# Fitting an antibody Fv to ribosomal protein uS15

The starting design is an antibody Fv that the model cannot place with any certainty on its target, small ribosomal subunit protein uS15 from Roseiflexus castenholzii. All structures here are computer-generated, and every effect on binding is predicted from them rather than measured.

Target sequence: MALEKDEKTAIITDYQIHSSDTGSPQVQVALLTERINGLIEHLKVHPHDHHSRRGLLKLVGRRRRLLAYLASKDKDAYRKLIDSLGLRR

Starting design: VH: EVQLVQSGAEVKKPGASVKVSCKASGYTSIYQSIHWVRQAPGQGLEWIGYIIPYYGKATYRRKFQGRVTMTADTSTSTVYMELSSLRSEDTAVYYCARSWAGSLGGGFAYWGQGTLVTVSS VL: DVQVTQSPSSLSASVGDRVTITCRSSQSYKNILGKDTLSWYLHKPGKAPQLLIYEASTRASGVPDRFSGSGSGTDFTLTISSLQPEDFATYYCQQDYGNPWTFGQGTKVEIK

This is the structural model for those sequences.
């Protein structure tokens, strides 16, 4: 579930809104999306790993809330982030 | 914007091998599986297999095991599918495809433009 | 392996017609959220397939509301409520969970 250092750095660089940004909704959503992808692929091989399943659902909920926040604050930023990450809706 | 861009058309002789590339741009998760699907002339879509780039792990449809190899180069966000011992029935358009990022469900939302592989004597 | 069968294999229709295509999967699959993992695609020669419906009944972003999916378990239906000129294409259903990711054989919708 944890990202490797190089993965995290690459995501922060790609989605930061300025060079020191490590905590914006855009960065957080991007990092959560990568972790969610990893858990989804893990669960395809280990469908009965209920601990990872619960963790996945928590991350999905957290990302949803951040996306809702971003959409309410800045709809253009929300749309750009969704398109950039390839998120549905 | 997520895009999948494939290498160009190939003409091969029976018995040869072909290696098709698929380069992702936009958000590219090294955990996101990349699938390969083909369509022979007059035929339907046929799933070949997928690779998870981070693990370098591929899963192939049984029909293709022994003839297909999928690899990934995470530094260039590129995956490859190599099909060996080509036959005329391998003539097809080959697609790479993937789902939405972090999707719990959903089919293949993103497709490459397709690569025509022609196997002829 | 899961088998996925579409019906009909082809049909002829006019603009404005209601079109129904059925899909049967030999096994029932659901994702982690309990949704059926059946997808529908539109495919035209020279173009990549386009995802229309996922999770049996959810329209993909940007897909017109004349496309609807229904069904559950092993039996699924794609309905086009009023066929448009751009809808003449081949349609595929797909079981998109587990291994293999199986496509139906396709349904070609032709202009009458």
């Amino acid at each position: 579930m944890a990202l490797e250092k190089d993965e995290k750095t690459a995501i922060i660089t790609d989605y930061q809104i300025h060079s020191s940004d490590t905590g914006s909704p855009q960065v957080q959503v991007a990092l959560l999306t990568e972790r969610i992808n990893g858990l989804i692929e893990h669960l395809k091989v280990h469908p009965h790993d209920h601990h990872s399943r619960r963790g996945l659902l928590k991350l999905v909920g957290r990302r949803r809330r951040l996306l809702a926040y971003l959409a309410s604050k800045d709809k253009d930023a929300y749309r750009k982030l969704i398109d950039s990450l390839g998120l549905r809706r | 914007e997520v895009q999948l861009v494939q290498s160009g058309a190939e003409v091969k002789k029976p018995g040869a091998s072909v290696k098709v590339s698929c380069k992702a741009s936009g958000y590219t998760s090294i955990y996101q599986s990349i699938h390969w699907v083909r369509q022979a002339p007059g035929q339907g879509l046929e799933w070949i297999g997928y690779i998870i780039p981070y693990y370098g792990k591929a899963t192939y449809r049984r029909k293709f095991q022994g003839r297909v190899t999928m690899t990934a180069d995470t530094s260039t966000s590129t995956v490859y599918m190599e099909l060996s011992s080509l036959r005329s029935e391998d003539t097809a358009v080959y697609y790479c495809a993937r789902s939405w990022a972090g999707s719990l469900g959903g089919g293949f939302a993103y497709w490459g433009q397709g690569t025509l592989v022609t196997v002829s004597s | 392996d899961v088998q996925v069968t579409q019906s009909p294999s082809s049909l002829s229709a006019s603009v404005g017609d209601r079109v129904t295509i059925t899909c049967r999967s030999s096994q029932s699959y659901k994702n982690i959220l309990g949704k059926d993992t059946l997808s529908w695609y539109l495919h035209k020669p020279g173009k990549a397939p386009q995802l229309l419906i996922y999770e049996a009944s959810t329209r993909a972003s940007g897909v017109p509301d004349r496309f609807s999916g229904s069904g559950s378990g092993t039996d699924f239906t794609l309905t086009i409520s009023s066929l448009q000129p751009e809808d003449f294409a081949t349609y595929y259903c797909q079981q998109d969970y587990g291994n293999p990711w199986t496509f139906g054989q396709g349904t070609k919708v032709e202009i009458k």

Numbering is sequential along each chain, and binder residues are marked VH or VL. Each variant is built on and compared with the parent, the best design so far.

## The VH loops and neighboring CDR-L2

With VH Gln32Leu, VH Gly102Asn and VL Glu55Tyr, predicted binding is worse than the parent's. These mutations remove an amide from CDR-H1, add one to CDR-H3 and trade a CDR-L2 charge for a ring. Neither design docks reliably, so contacts cannot explain the drop.

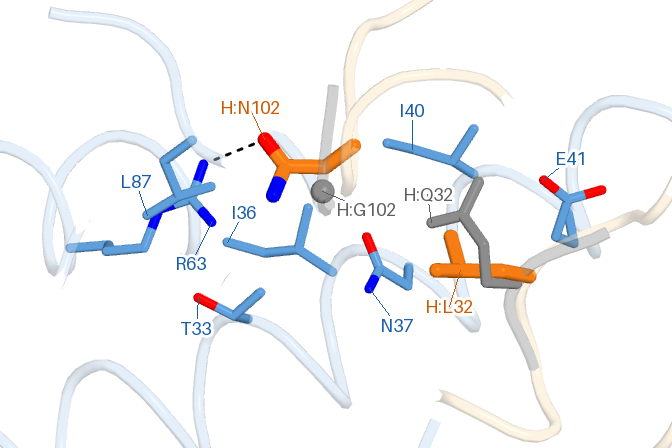
VH Gly102Asn and Gln32Leu near target Asn37, Glu41 and Arg63, with old side chains gray, new ones orange and target residues blue. Only one of the repeated predictions is pictured each time, with dashes for its possible hydrogen bonds; a bond that most other predictions lack is treated as absent in the text.

I'd call VH Ser29Arg, Ile30Asn and Gly106Glu neutral for predicted binding. CDR-H1 and CDR-H3 become more polar, but the placement remains uncertain and the parent stays.

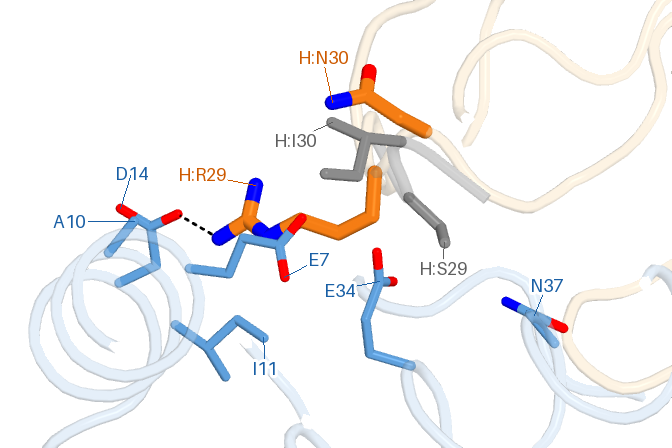
VH Ser29Arg and Ile30Asn near target Glu7, Glu34 and Asn37.

The computed outcome of VH Tyr27Thr, Ala101Asn and Ser103Phe is a loss of binding. CDR-H1 gives up an aromatic ring and CDR-H3 gains one, with no dependable pose to interpret.

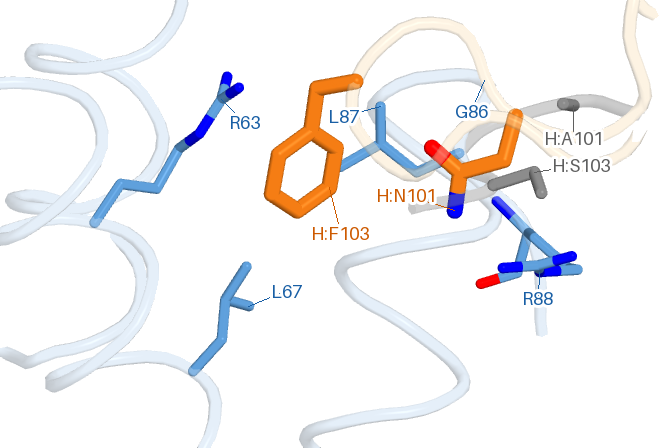
VH Ala101Asn and Ser103Phe near target Arg63, Leu87 and Arg88, with the old binder laid onto the new pose.

For VH Tyr31Arg, Ser103Asp and Leu104Ile, affinity is estimated to be far higher than the parent's. The Fv now has a well-defined pose. In CDR-H1, VH Arg31 forms a salt bridge with target Glu7, hydrogen-bonds to the backbone of target Ala2 and lies against target Leu3, Glu34, Asn37 and Gly38. Its own backbone bonds to target Glu34.

In CDR-H3, VH Asp103 pairs with target Arg88, while VH Ile104 meets target Ile40 and Leu56. Matching charges and covering a hydrophobic patch plausibly explain the gain, though no single mutation can claim it. This variant becomes the parent.

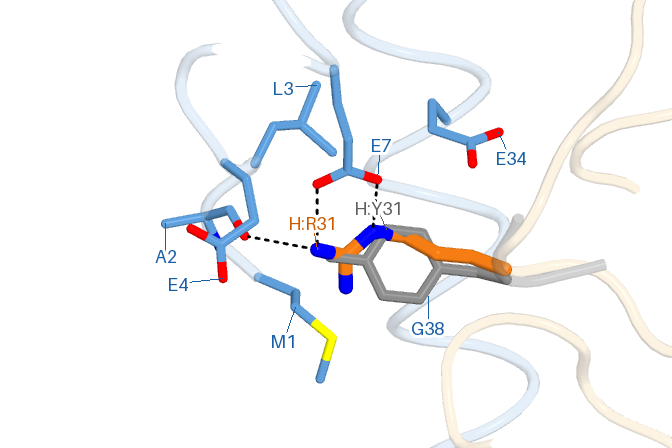
VH Tyr31Arg near target Ala2, Leu3, Glu7 and Glu34.

## The VL loops and the target's acidic patch

Predicted binding verdict for VL Asn31Glu, Leu33Phe and Trp101Tyr: improved. VL Leu33 only grazes target Leu57, whereas Phe rests on both Leu56 and Leu57. VL Trp101 leans on target Lys44, and Tyr offers that lysine a hydrogen bond instead. VL residue 31 makes no lasting contact in either form.

Nearby, VL Tyr97 picks up target Lys44, while VH Ile104 and VL Ile32 lose target Leu56 and Leu57, respectively. A broader hydrophobic side chain and a polar partner for lysine may both help. All three mutations carry forward.

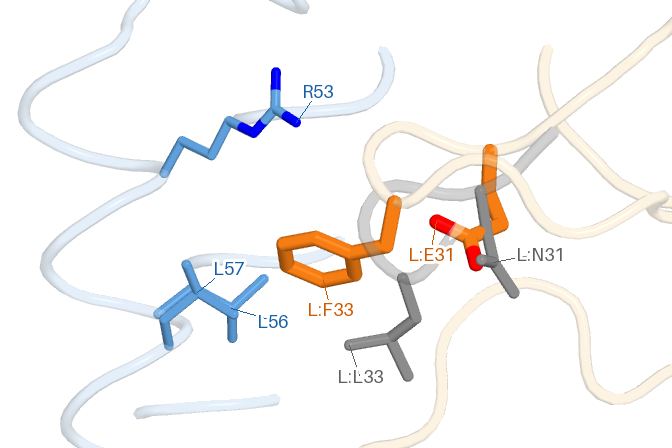
VL Leu33Phe and Asn31Glu near target Arg53, Leu56 and Leu57.

According to the structural model, combining VH Tyr27Trp, VH Tyr54Lys and VL Tyr54Trp leaves binding essentially unaffected. VH Tyr27 hydrogen-bonds to target Glu34, Asn37 and the Ser84 backbone, and sits against target Thr33 and Leu85. Trp gives up those bonds but spreads onto target Ile11 and Tyr15. VH Lys54 replaces tyrosine's contacts with target Glu4 and Glu7 by salt bridges, and either ring at VL 54 contacts target Arg88. Gains and losses may cancel, and the parent stays.

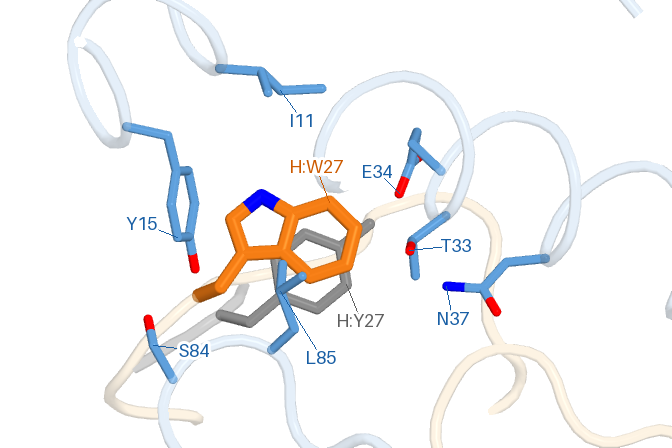
VH Tyr27Trp near target Ile11, Tyr15, Glu34 and Leu85.

Binding after VL Pro100Ser is predicted to be worse than the parent's. Neither residue at this CDR-L3 position holds a target contact, so any effect is presumably indirect. VH Tyr27 loses hydrogen bonds to target Asn37 and the Glu34 backbone, but VH Arg31 gains a salt bridge to that glutamate, leaving no clear explanation.

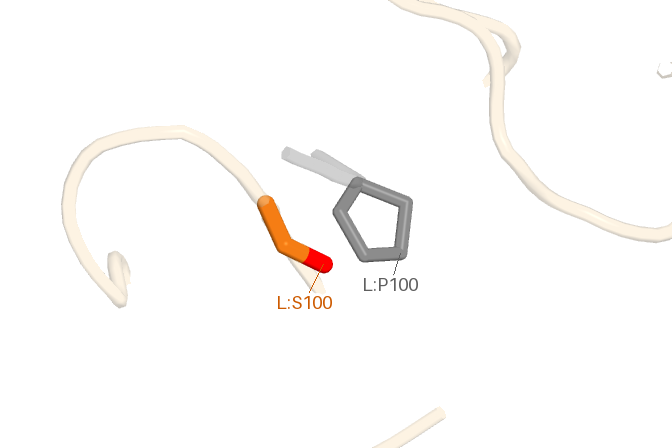
VL Pro100Ser, with no target residue close enough to draw.

I'd call VH Tyr110Gly with VL Ile32Tyr and Glu55Trp a predicted loser. Glycine removes the VH ring's contact with target Gly86, and VL Trp55 only brushes target Arg88 where Glu makes a salt bridge. VL residue 32 moves from target Leu43, Pro47 and Arg53 to Ile40, Leu56 and Val60. The whole pose shifts, drawing VH Tyr27 away from target Thr33 and Glu34, so the cost may be spread across the interface.

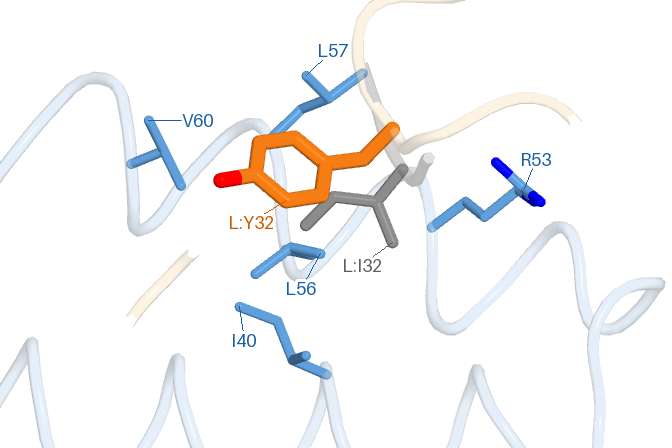
VL Ile32Tyr near target Ile40, Arg53, Leu56 and Val60, with the old binder laid onto the new pose.

## Around CDR-H1 and CDR-H3

The modelled outcome of VH Ile30Tyr, VH Gly106Tyr and VL Tyr54Ser is no real change in binding. VH residue 30 keeps its backbone bond to target Glu34 but loses its packing against target Glu7. VH Tyr106 reaches target Ile40 and Lys44, whereas Gly merely skims Arg88. VL Ser54 swaps ring packing on target Arg88 for a hydrogen bond. It looks like an even trade, and none is kept.

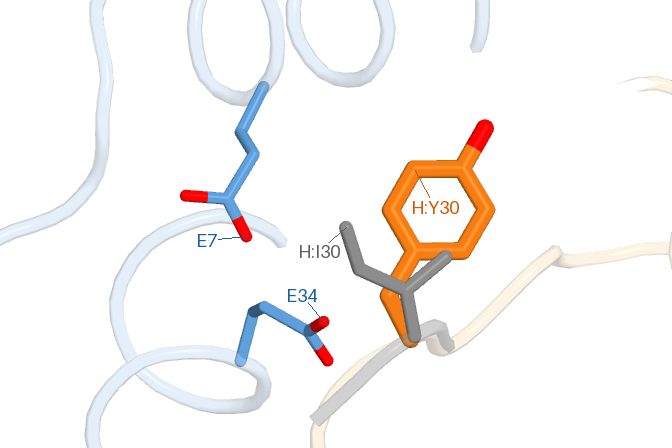
VH Ile30Tyr near target Glu7 and Glu34.

The VH Ser29Asn variant's affinity is estimated to be slightly lower than the parent's. Serine hydrogen-bonds to target Glu34 and Asn37. Asparagine keeps Asn37 but exchanges Glu34 for the backbone of target Leu85, and neighboring VH Tyr27 loses some bonds too. The short hydroxyl probably fits this spot a little better.

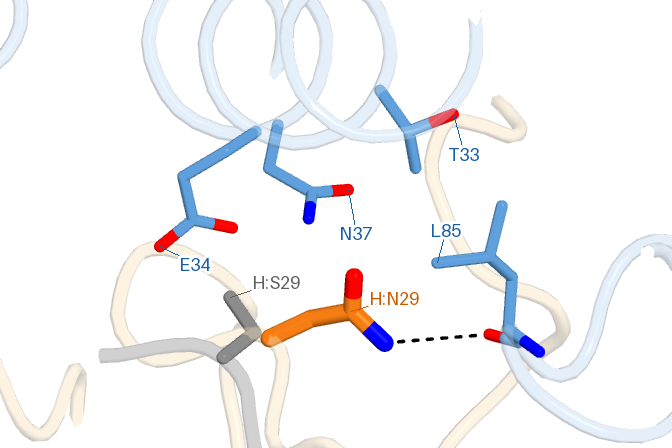
VH Ser29Asn near target Glu34, Asn37 and Leu85.

Predicted binding verdict for VH Tyr27Leu, Ile30Phe and Trp100Glu: greatly worsened. The Fv no longer has a reliable pose. In the parent, VH Tyr27 bonds to target Glu34 and Asn37, VH Ile30 touches target Glu7, and VH Trp100 covers target Leu87 and Arg88. Removing the Tyr and Trp rings is a likely cause, although the bulkier Phe could contribute.

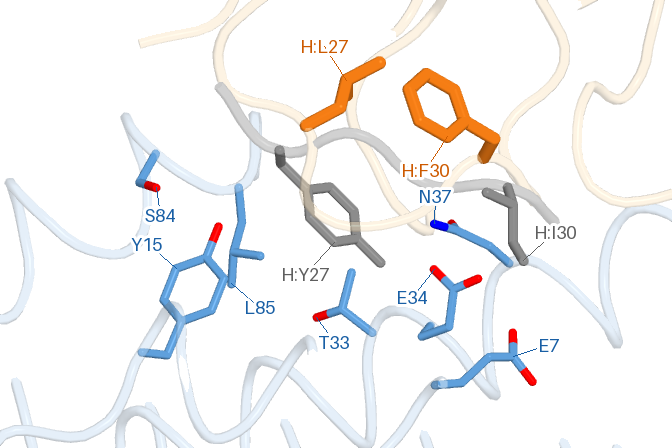
VH Tyr27Leu and Ile30Phe near target Glu7, Glu34, Asn37 and Leu85.

According to the structural model, VH Ile34Met slightly increases binding. Neither side chain steadily touches the target, so contacts do not explain this, though methionine might alter how CDR-H1 is supported. The mutation joins the parent.

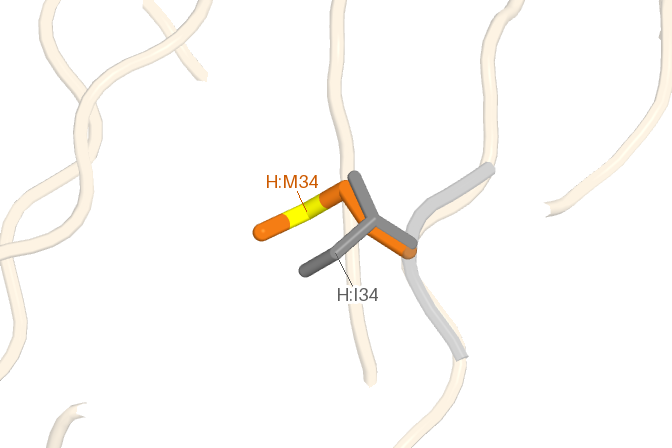
VH Ile34Met, with no target residue close enough to draw.

With VH Tyr27Leu, Trp100Val and Gly102Gln, predicted binding is far worse than the parent's. The placement again becomes uncertain without the Tyr and Trp rings, this time with no added charge. VH Gly102 also bonds through its backbone to target Asn37 and Arg63, a close approach that glutamine may obstruct. The repeat points toward the aromatics without isolating either.

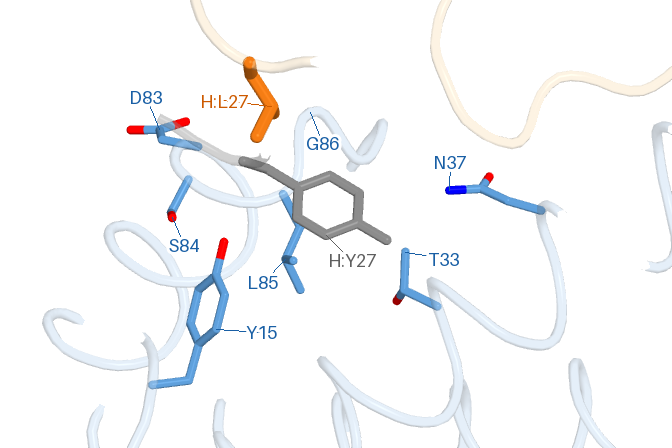
VH Tyr27Leu near target Thr33, Asn37, Ser84 and Leu85.

## CDR-L1 and CDR-L3

I'd call the reversion VL Phe33Leu neutral for predicted binding. Leucine keeps target Leu57 and releases target Leu56, which VH Ile104 takes up. Phe stays in the parent, but its ring seems dispensable, suggesting that the earlier VL gain owes something to the accompanying mutations.

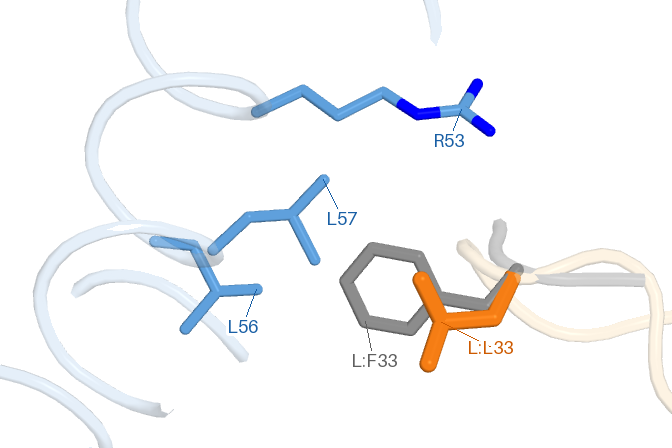
VL Phe33Leu near target Arg53, Leu56 and Leu57.

The computed outcome of VL Pro100Ser, now on the parent carrying VH Met34, is a slight gain in binding. The position still has no stable target contact. VH Ile104 gains a backbone bond to target Arg88 and VL Ile32 reaches target Leu56, while VH Tyr54 loses target Glu7 and VL Tyr97 loses target Lys44. Serine carries forward, but its opposite results could reflect either context or variation between predictions.

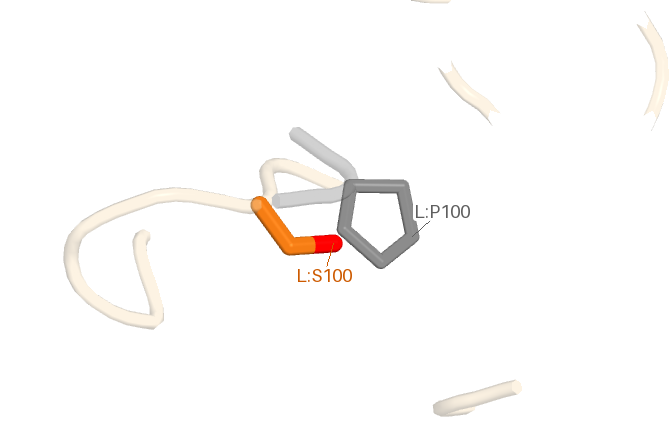
VL Pro100Ser, with no target residue near enough to show.

## CDR-H2 and the partners of target Arg88

For VH Ile52Lys, VH Tyr54Asn and VL Tyr54Gln, affinity is estimated to be lower than the parent's. VH Lys52 keeps isoleucine's contact with target Glu41 and bonds to its backbone, but forms no salt bridge. VH Asn54 loses tyrosine's packing and hydrogen bond with target Glu4. VL Gln54 stays against target Arg88 and adds a hydrogen bond, while CDR-H3 loses backbone bonds to target Arg63 and Arg88. The losses apparently outweigh the new bonds.

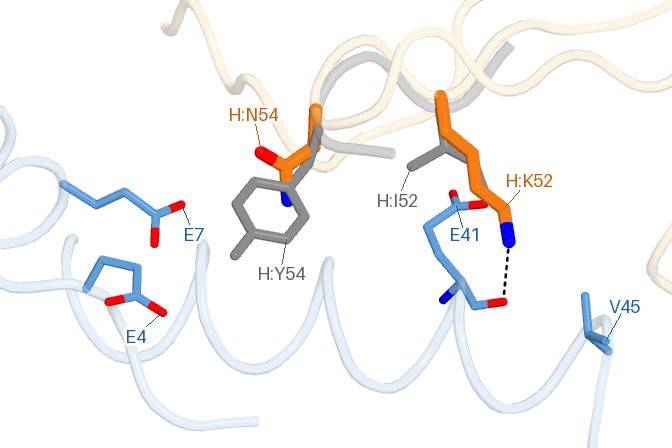
VH Ile52Lys and Tyr54Asn near target Glu4, Glu7 and Glu41.

Predicted binding verdict for VH Ser33Glu, Ile52Leu and Asp103Ser: worsened. VH Ser33 hydrogen-bonds to target Glu41 through both side chain and backbone. Glutamate, perhaps repelled by the like charge, pairs with target Lys44 instead. VH Leu52 keeps target Glu41 and adds Lys44, while VH Ser103 reduces the salt bridge with target Arg88 to a hydrogen bond. Either polar change could account for the drop.

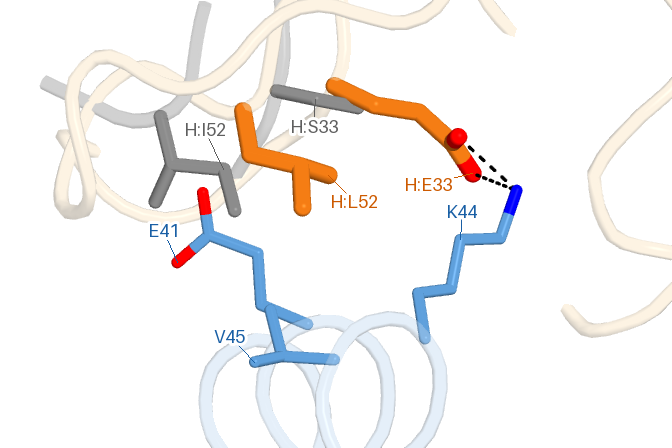
VH Ser33Glu and Ile52Leu near target Glu41, Lys44 and Val45.

## The whole interface

The best design carries VH Tyr31Arg, Ile34Met, Ser103Asp and Leu104Ile, plus VL Asn31Glu, Leu33Phe, Pro100Ser and Trp101Tyr. It has a confidently modelled interface and is predicted to bind far better than the start.

Final design: VH: EVQLVQSGAEVKKPGASVKVSCKASGYTSIRQSMHWVRQAPGQGLEWIGYIIPYYGKATYRRKFQGRVTMTADTSTSTVYMELSSLRSEDTAVYYCARSWAGDIGGGFAYWGQGTLVTVSS VL: DVQVTQSPSSLSASVGDRVTITCRSSQSYKEIFGKDTLSWYLHKPGKAPQLLIYEASTRASGVPDRFSGSGSGTDFTLTISSLQPEDFATYYCQQDYGNSYTFGQGTKVEIK

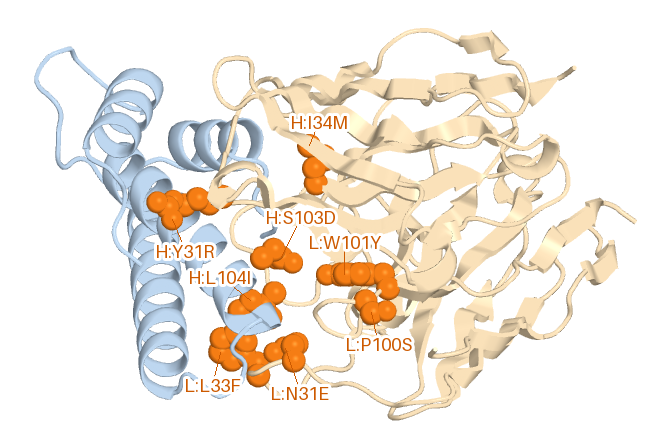
The final complex, with the target pale blue, the binder pale orange and side chains that differ from the start as orange spheres.

The predictions favor a binder that matches this target's separate charged patches: a long cation at VH 31 for target Glu7, and an acid at VH 103 for target Arg88. They also favor hydrophobic side chains at VH 104, VL 32 and VL 33 over target Ile40, Leu56 and Leu57, with either Leu or Phe serving at VL 33. Along the target helix bearing Glu34, Asn37, Glu41 and Lys44, the preferred design uses compact hydrogen-bonding partners, VH Ser29, Ser33 and the Gly102 backbone, together with VL Tyr101.

Aromatics at VH 27 and VH 100, facing the target's C-terminal stretch, look worth keeping, as does a side chain at VH 54 long enough to reach target Glu4. The predictions argue against stripping out both of those rings, enlarging the small helix-facing residues or putting an acid opposite target Glu41. Most of this evidence comes from grouped mutations, so the overall pattern is firmer than the case for any one residue.